A minibinder against a SUI1 domain-containing protein

The starting design is an 80-residue minibinder with three helices, modelled against a SUI1 domain-containing protein from Heterotrichida. All structures and binding outcomes here are computer predictions, not measurements.

Target, possibly a single domain of the protein: MSFGNSIVDDLEETTNTTNYVHVRIQKRNKRKCLTLIEGMPTDIDLKKVLKYFKKAFSCNGTIVINPETEEKIIQLTGDNRKEVEKFLKEEYIVPENCVKVHGT

Starting design: QEEEEEEEERRRRRIRELILLVFSRAILILMESDDEEEKALLRKARRMKAYLLRNGSLSEEVLRYAAFFIRFLRRQRRRQ

This is the structural model for those sequences.
């Protein structure tokens, strides 16, 4: 099925993510760490996403705010980088090339 | 001719990916809602996403719901 340019433009405008989503690890000691998720699209309800992550990854977490940028950051207990990356890419939350996983 | 077919196939894959993104964004907005209308939309978005993932084809129904959820997402952004 062929498409006109207007639907592609609508799709690109609606799904456009200008920033990367960064998935980081912050070690608290040799055995404990936090997964930090920064740059999620602003039209997403991060409280609902956090609730989903806690259930899906069997972890705890919270949302913190960067005081300089006012950006909301999701913090999860443990190293959930693999699970978060899988969620973002395989569930089509953001374009695959907009996810950066840091660490190891 | 082969280059045009390859470009058209890449375009279809991109459109499929973008539509999947639209459904996924709608799901994230609609999930965990207590509102019955939003629950019904959530079920539809999940069903359409699952169908597109399984089949890969851009059926008329997929496109219709993509257009619907594009309008839905635009309305959500105005409220922010």
């Amino acid at each position: 099925m062929s498409f006109g340019n207007s639907i592609v433009d609508d799709l690109e405008e609606t799904t456009n993510t200008t920033n990367y989503v960064h998935v980081r690890i912050q070690k608290r000691n040799k055995r404990k760490c936090l997964t930090l998720i920064e740059g999620m699209p602003t039209d997403i309800d991060l409280k609902k996403v956090l609730k989903y992550f806690k259930k899906a990854f069997s972890c705890n977490g919270t949302i913190v705010i960067n005081p300089e940028t006012e950006e909301k950051i999701i913090q999860l207990t443990g190293d959930n980088r693999k699970e978060v990356e899988k969620f973002l890419k395989e569930e089509y939350i953001v374009p695959e090339n907009c996810v950066k996983v840091h660490g190891t | 001719q082969e280059e045009e077919e390859e470009e058209e196939e890449r375009r279809r894959r991109r459109i499929r990916e973008l539509i999947l993104l639209v459904f996924s964004r709608a799901i994230l907005i609609l999930m965990e809602s207590d509102d019955e209308e939003e629950k019904a939309l959530l079920r539809k978005a999940r069903r359409m996403k699952a169908y597109l993932l399984r089949n890969g084809s851009l059926s008329e129904e997929v496109l219709r719901y993509a257009a619907f959820f594009i309008r839905f997402l635009r309305r959500q952004r105005r409220r922010q």

Binder helix 1 supplies much of the interface. Its I15, L18 and I19 lie along a target helix bearing V8, L11 and T15, while its L20, L21 and S24 gather around target Y92. Further along, binder R25 and L28 reach target I44 and I93, and the following loop meets target lysines K48, K51 and K55. Helix 2 touches target E91 and Y92, and helix 3 extends from target F3 past D10 and T14 to D43.

Each step tests a replacement in the binder against the reference, meaning the best design so far.

1. L20F puts an aromatic ring in place of a helix 1 leucine that rests on target Y92. Predicted binding is far weaker, and the starting design remains the reference. The variant cannot be placed on the target with confidence, so its contacts are unknown. The space beside Y92 may be too tight for a rigid ring.

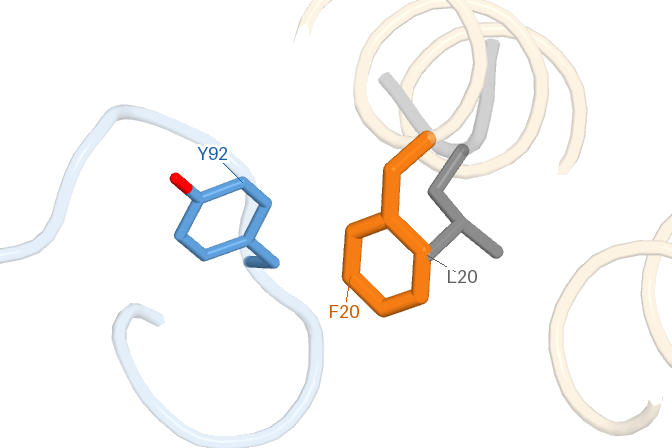
L20F beside target Y92, with the old side chain in gray, the new one in orange and target residues in blue. The close-ups each come from a single predicted structure, whose polar contacts are dashed; the text follows the consensus of the predictions, so the two can differ.

2. E32D shortens an acidic residue in the loop after helix 1, where glutamate lies against target K48 and K51 and forms salt bridges with K51 and K55. The replacement is computed to be favorable, and D32 enters the reference. Aspartate keeps only the K51 bridge, so the contacts alone do not explain the gain. Perhaps the shorter side chain gives up less freedom when it pairs.

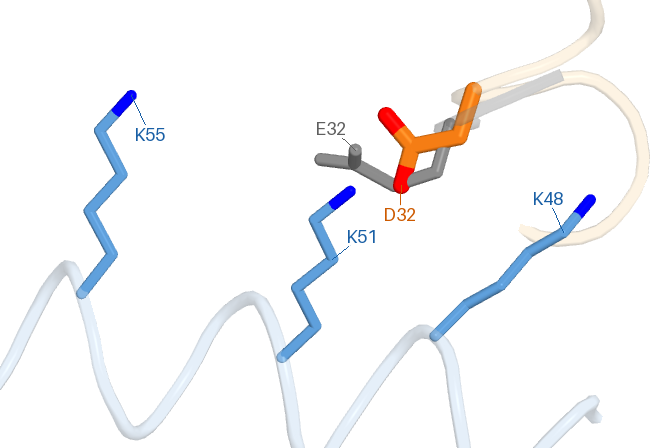
E32D with target K48, K51 and K55.

3. R11Y replaces a helix 1 arginine that has no consistent contact with the target. Predicted binding is essentially unchanged, and the reference keeps R11. Tyrosine does reach target V8, but this added contact is probably too peripheral to matter.

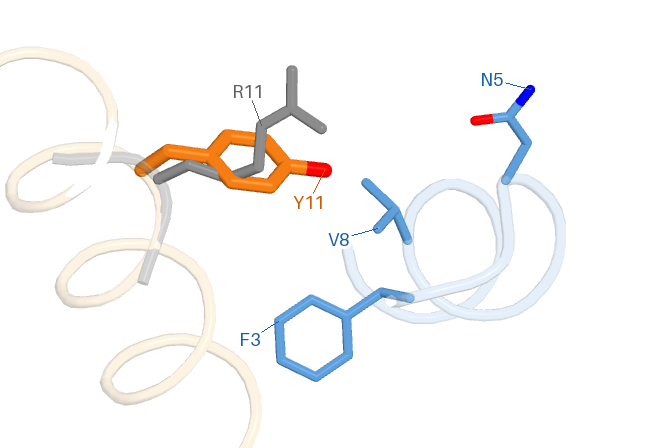
R11Y with target F3, N5 and V8.

4. L18F enlarges a helix 1 leucine that sits against target L11. The replacement is predicted to be severely damaging and is dropped. No reliable bound arrangement emerges. Both side chains are hydrophobic, which suggests a problem of shape: a broad ring may not fit where the two helices meet.

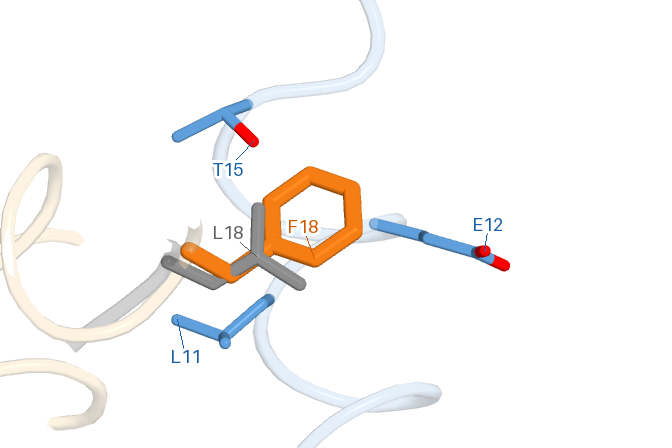
L18F with target L11, E12 and T15.

5. R14F removes the charge from a helix 1 residue that leans on target E12 and forms a salt bridge with it. This is predicted to be tolerated, without benefit, so R14 stays. Phenylalanine still lies against E12. The lost bridge may be worth little, as is common when water competes for the charges.

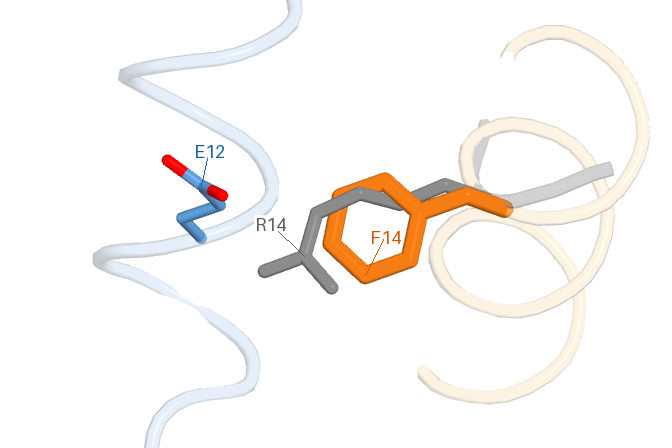
R14F beside target E12.

6. M31Y alters a loop methionine that touches target K48 and hydrogen-bonds to it through its own backbone. The result is computed to be highly unfavorable, and M31 is retained. Tyrosine preserves the hydrogen bond but settles against target Y52 instead. Binder R25 gains a hydrogen bond to the target T14 backbone yet loses its packing against target D43, and binder S24 comes off target Y92. The ring seems to disturb the fit well beyond the loop.

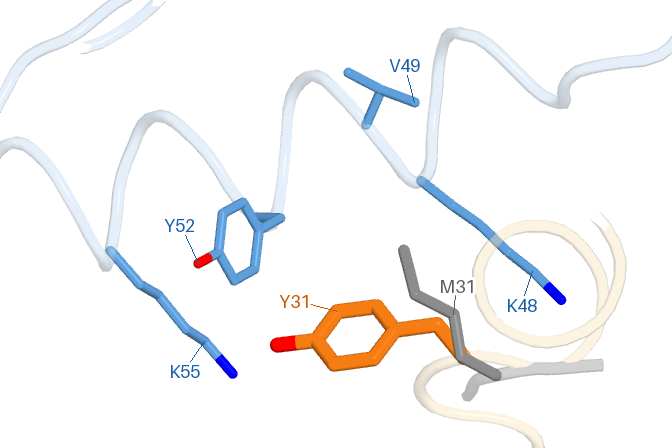
M31Y with target K48, V49, Y52 and K55.

7. E17Y exchanges a helix 1 glutamate that only grazes target Y92 for tyrosine. Predicted binding is stronger, and Y17 joins D32 in the reference. The new residue packs against Y92 and hydrogen-bonds to the backbone of target E96. Elsewhere, binder I15 and L58 gain contact with target F3, and binder I29 with target D43. Tyrosine plausibly suits this spot because it offers both a flat packing surface and a polar tip.

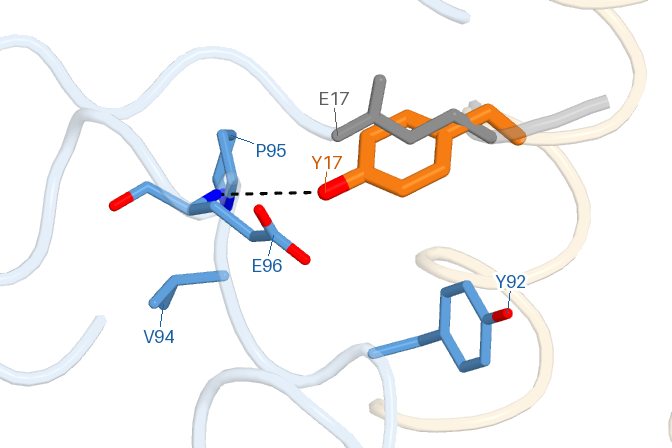
E17Y with target Y92, V94, P95 and E96.

8. R77Y replaces a helix 3 arginine that lies against target T14 and D43, hydrogen-bonding to the backbone of the first and forming a salt bridge with the second. Predicted binding becomes much weaker, so the reference is unchanged. The modelled complex is too uncertain to show new contacts. One possibility is that a stiff, wide ring cannot fit where flexible arginine does.

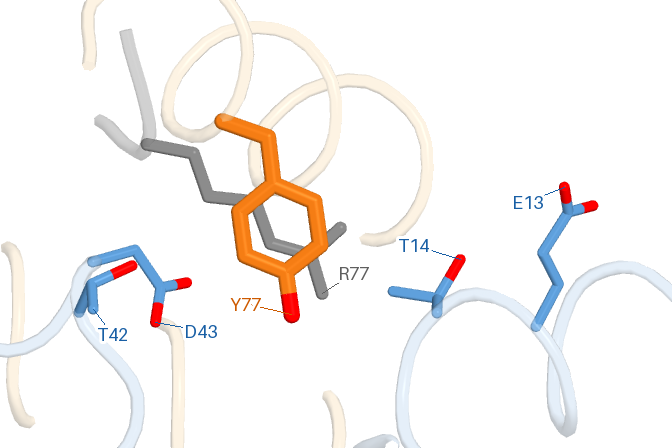
R77Y with target E13, T14, T42 and D43.

9. L18F returns, now in a reference carrying Y17 and D32, where the leucine contacts target L11 and E12. It is computed to be strongly unfavorable, and L18 stays. This time the ring is modelled against those same residues, while binder I29 loses contact with target D43. Together with step 4, this suggests that phenylalanine can reach the same neighbors yet seat the helix poorly.

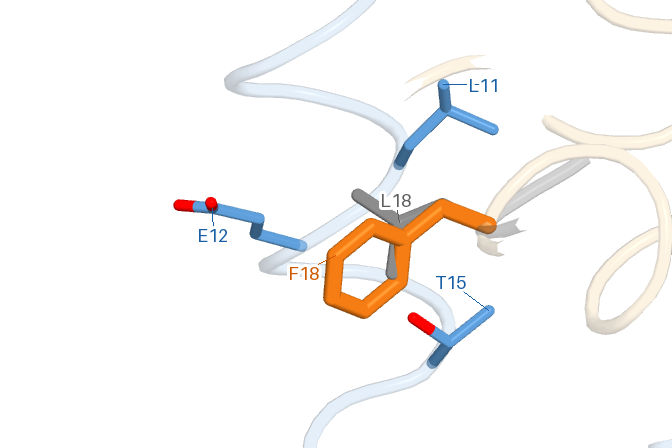
L18F with target L11, E12 and T15.

10. L21I swaps leucine for its isomer at a helix 1 position that touches target T15, Y92, V94 and P95. The replacement is predicted to be highly advantageous, and I21 is carried forward. Isoleucine keeps T15, Y92 and P95 but no longer touches V94. Binder I15, L18 and Q76 gain contacts with target L11, T15 and D43, respectively. Moving the side chain's branch nearer the backbone may let the whole binder settle more snugly.

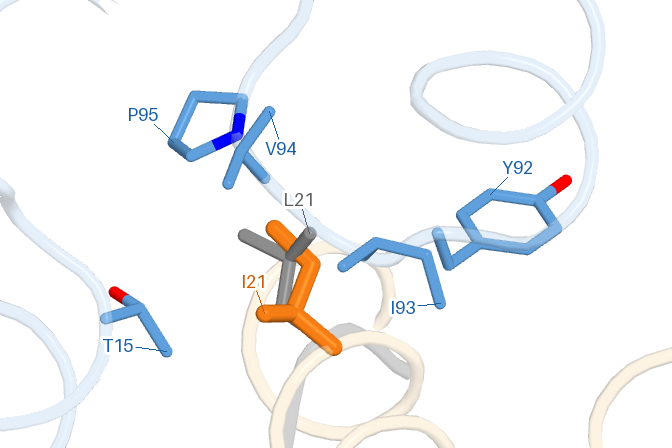
L21I with target T15, Y92, I93, V94 and P95.

11. L63M places a longer, unbranched side chain on helix 3, where leucine meets target F3. Predicted binding holds about level, and the reference keeps L63. Methionine meets F3 too, so either hydrophobic side chain appears to serve.

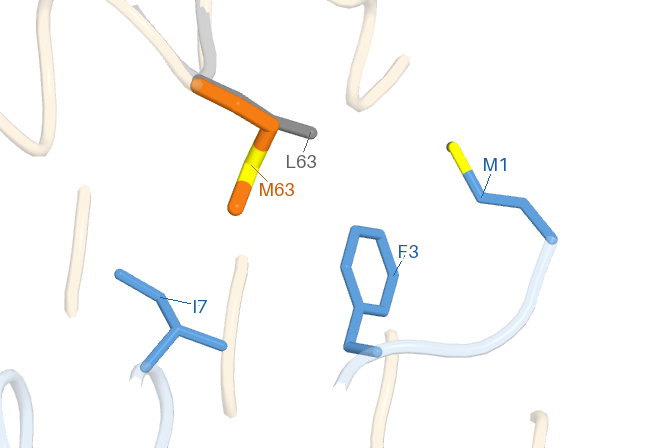
L63M with target M1, F3 and I7.

12. D32R reverses the charge of the loop aspartate that pairs with target K51. Predicted binding is weaker, and D32 remains. Arginine lies against K51, bringing two positive charges close together. Trading attraction for repulsion is the likely cost.

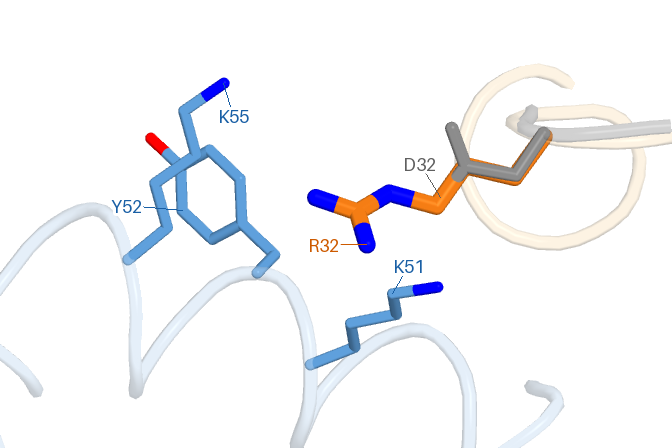
D32R with target K51, Y52 and K55.

13. R11E reverses a charge on helix 1, where the arginine in the current reference hydrogen-bonds to the backbone of target F3. The replacement is predicted to be neutral and is not adopted. Glutamate merely brushes target V8, and binder L18 loses contact with target E12. With arginine, tyrosine and glutamate faring alike, position 11 seems to contribute little.

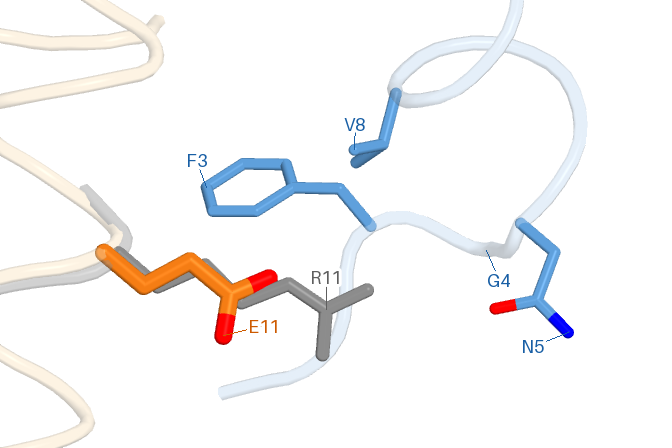
R11E with target F3, G4, N5 and V8.

14. R77S puts serine in place of the helix 3 arginine, which now forms salt bridges with target E13 and D43, hydrogen-bonds to the T14 backbone and packs against T14 and D43. Predicted binding is about the same, so R77 stays. Serine hydrogen-bonds to target T42 and the D43 backbone and still touches D43, while binder I15 loses target L11. The new bonds may compensate for the old. Since arginine is dispensable, the loss in step 8 more likely reflects tyrosine's shape than the missing charge.

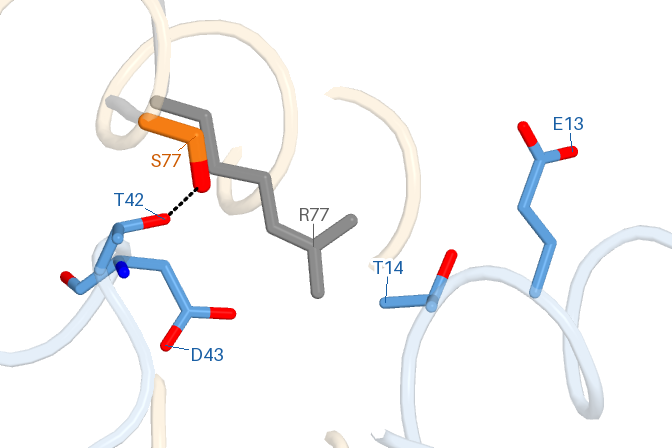
R77S with target E13, T14, T42 and D43.

15. R12M substitutes an uncharged chain for a helix 1 arginine resting on target F3. The effect on computed binding is negligible, and R12 is kept. Methionine finds no lasting partner, binder I15 parts from target L11, and binder R77 loses its bridge to target E13. These contacts apparently bear little of the load.

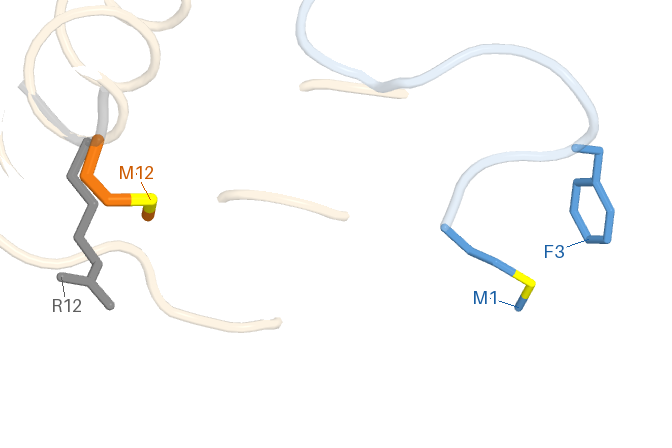
R12M with target M1 and F3.

16. I70R introduces a charge on helix 3, where isoleucine lies against target L11 and T14. It is predicted to be tolerated, though it does not displace the reference. Arginine contacts target D10 and T14. Binder E8 now touches target S2 and hydrogen-bonds to the F3 backbone, and binder R11 packs against F3. Meanwhile, binder R74 loses its bridges to target D10 and E13, and R77 its bridge to E13. Gains and losses may roughly cancel.

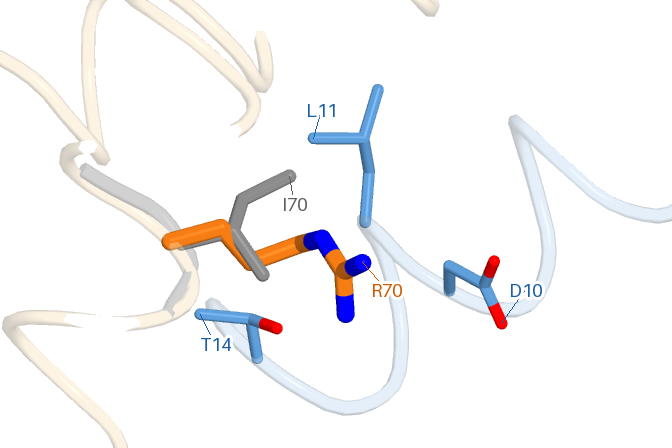
I70R with target D10, L11 and T14.

17. V22Q gives helix 1 a longer, polar side chain where valine makes only glancing contact with target L11, T14 and T15. This is predicted to be very damaging, and V22 is retained. Glutamine touches those residues just as lightly, but binder I15, L18 and L73 lose contact with target L11, T15 and D43, respectively. Binder L28 gains target V49, and binder R77 a hydrogen bond to the target E13 backbone. Valine may support the surrounding hydrophobic packing in a way that a larger amide cannot.

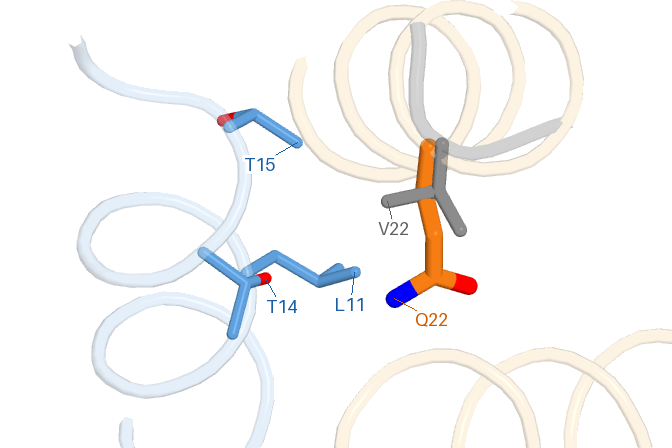
V22Q with target L11, T14 and T15.

18. D32G removes the loop side chain that forms a salt bridge with target K51. The replacement is computed to be unfavorable, and the reference stands. Glycine makes no stable contact, and neighboring binder M31 stops packing against target K48. The missing charge and a floppier loop could both contribute.

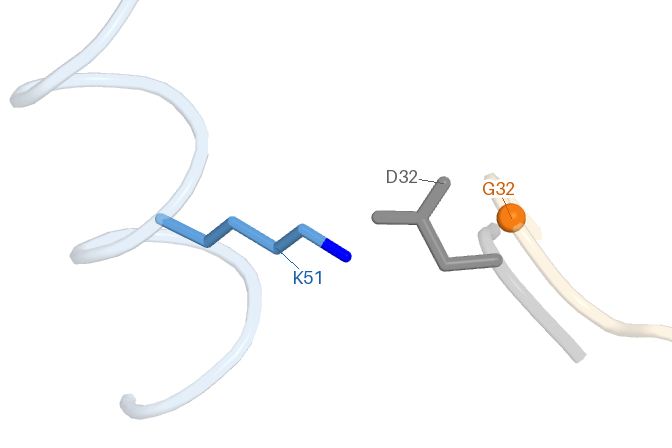
D32G beside target K51.

The best design overall is E17Y+L21I+E32D. Its interface is modelled with confidence, and its predicted binding is far stronger than that of the starting design.

Final design: QEEEEEEEERRRRRIRYLILIVFSRAILILMDSDDEEEKALLRKARRMKAYLLRNGSLSEEVLRYAAFFIRFLRRQRRRQ

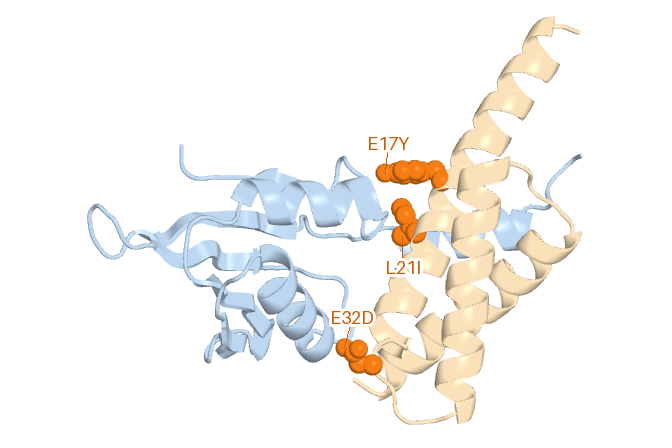
The final complex, with the target in pale blue, the binder in pale orange and the side chains of E17Y+L21I+E32D as orange spheres.

The predictions favor a binder whose first helix fits closely against both the target's L11 to T15 stretch and its Y92 to E96 loop. At binder position 17, they prefer tyrosine, which both packs and hydrogen-bonds, to glutamate. At 21 they strongly prefer isoleucine to leucine. The neighboring positions do best with their aliphatic residues, leucine at 18 and 20 and valine at 22. In the binder loop, the predictions favor methionine at 31 beside target K48 and a short acidic side chain at 32 facing target K51.

There is more freedom at binder positions 11, 12, 14, 63 and 70, where the replacements tried leave predicted binding about level, and position 77 accepts serine as well as arginine. The predictions argue against phenylalanine at 18 or 20, tyrosine at 31 or 77, glutamine at 22, and arginine or glycine at 32. Overall, they favor matching shape along helix 1 and matching charge in the loop, with an added aromatic ring helping only at position 17 among the sites tested.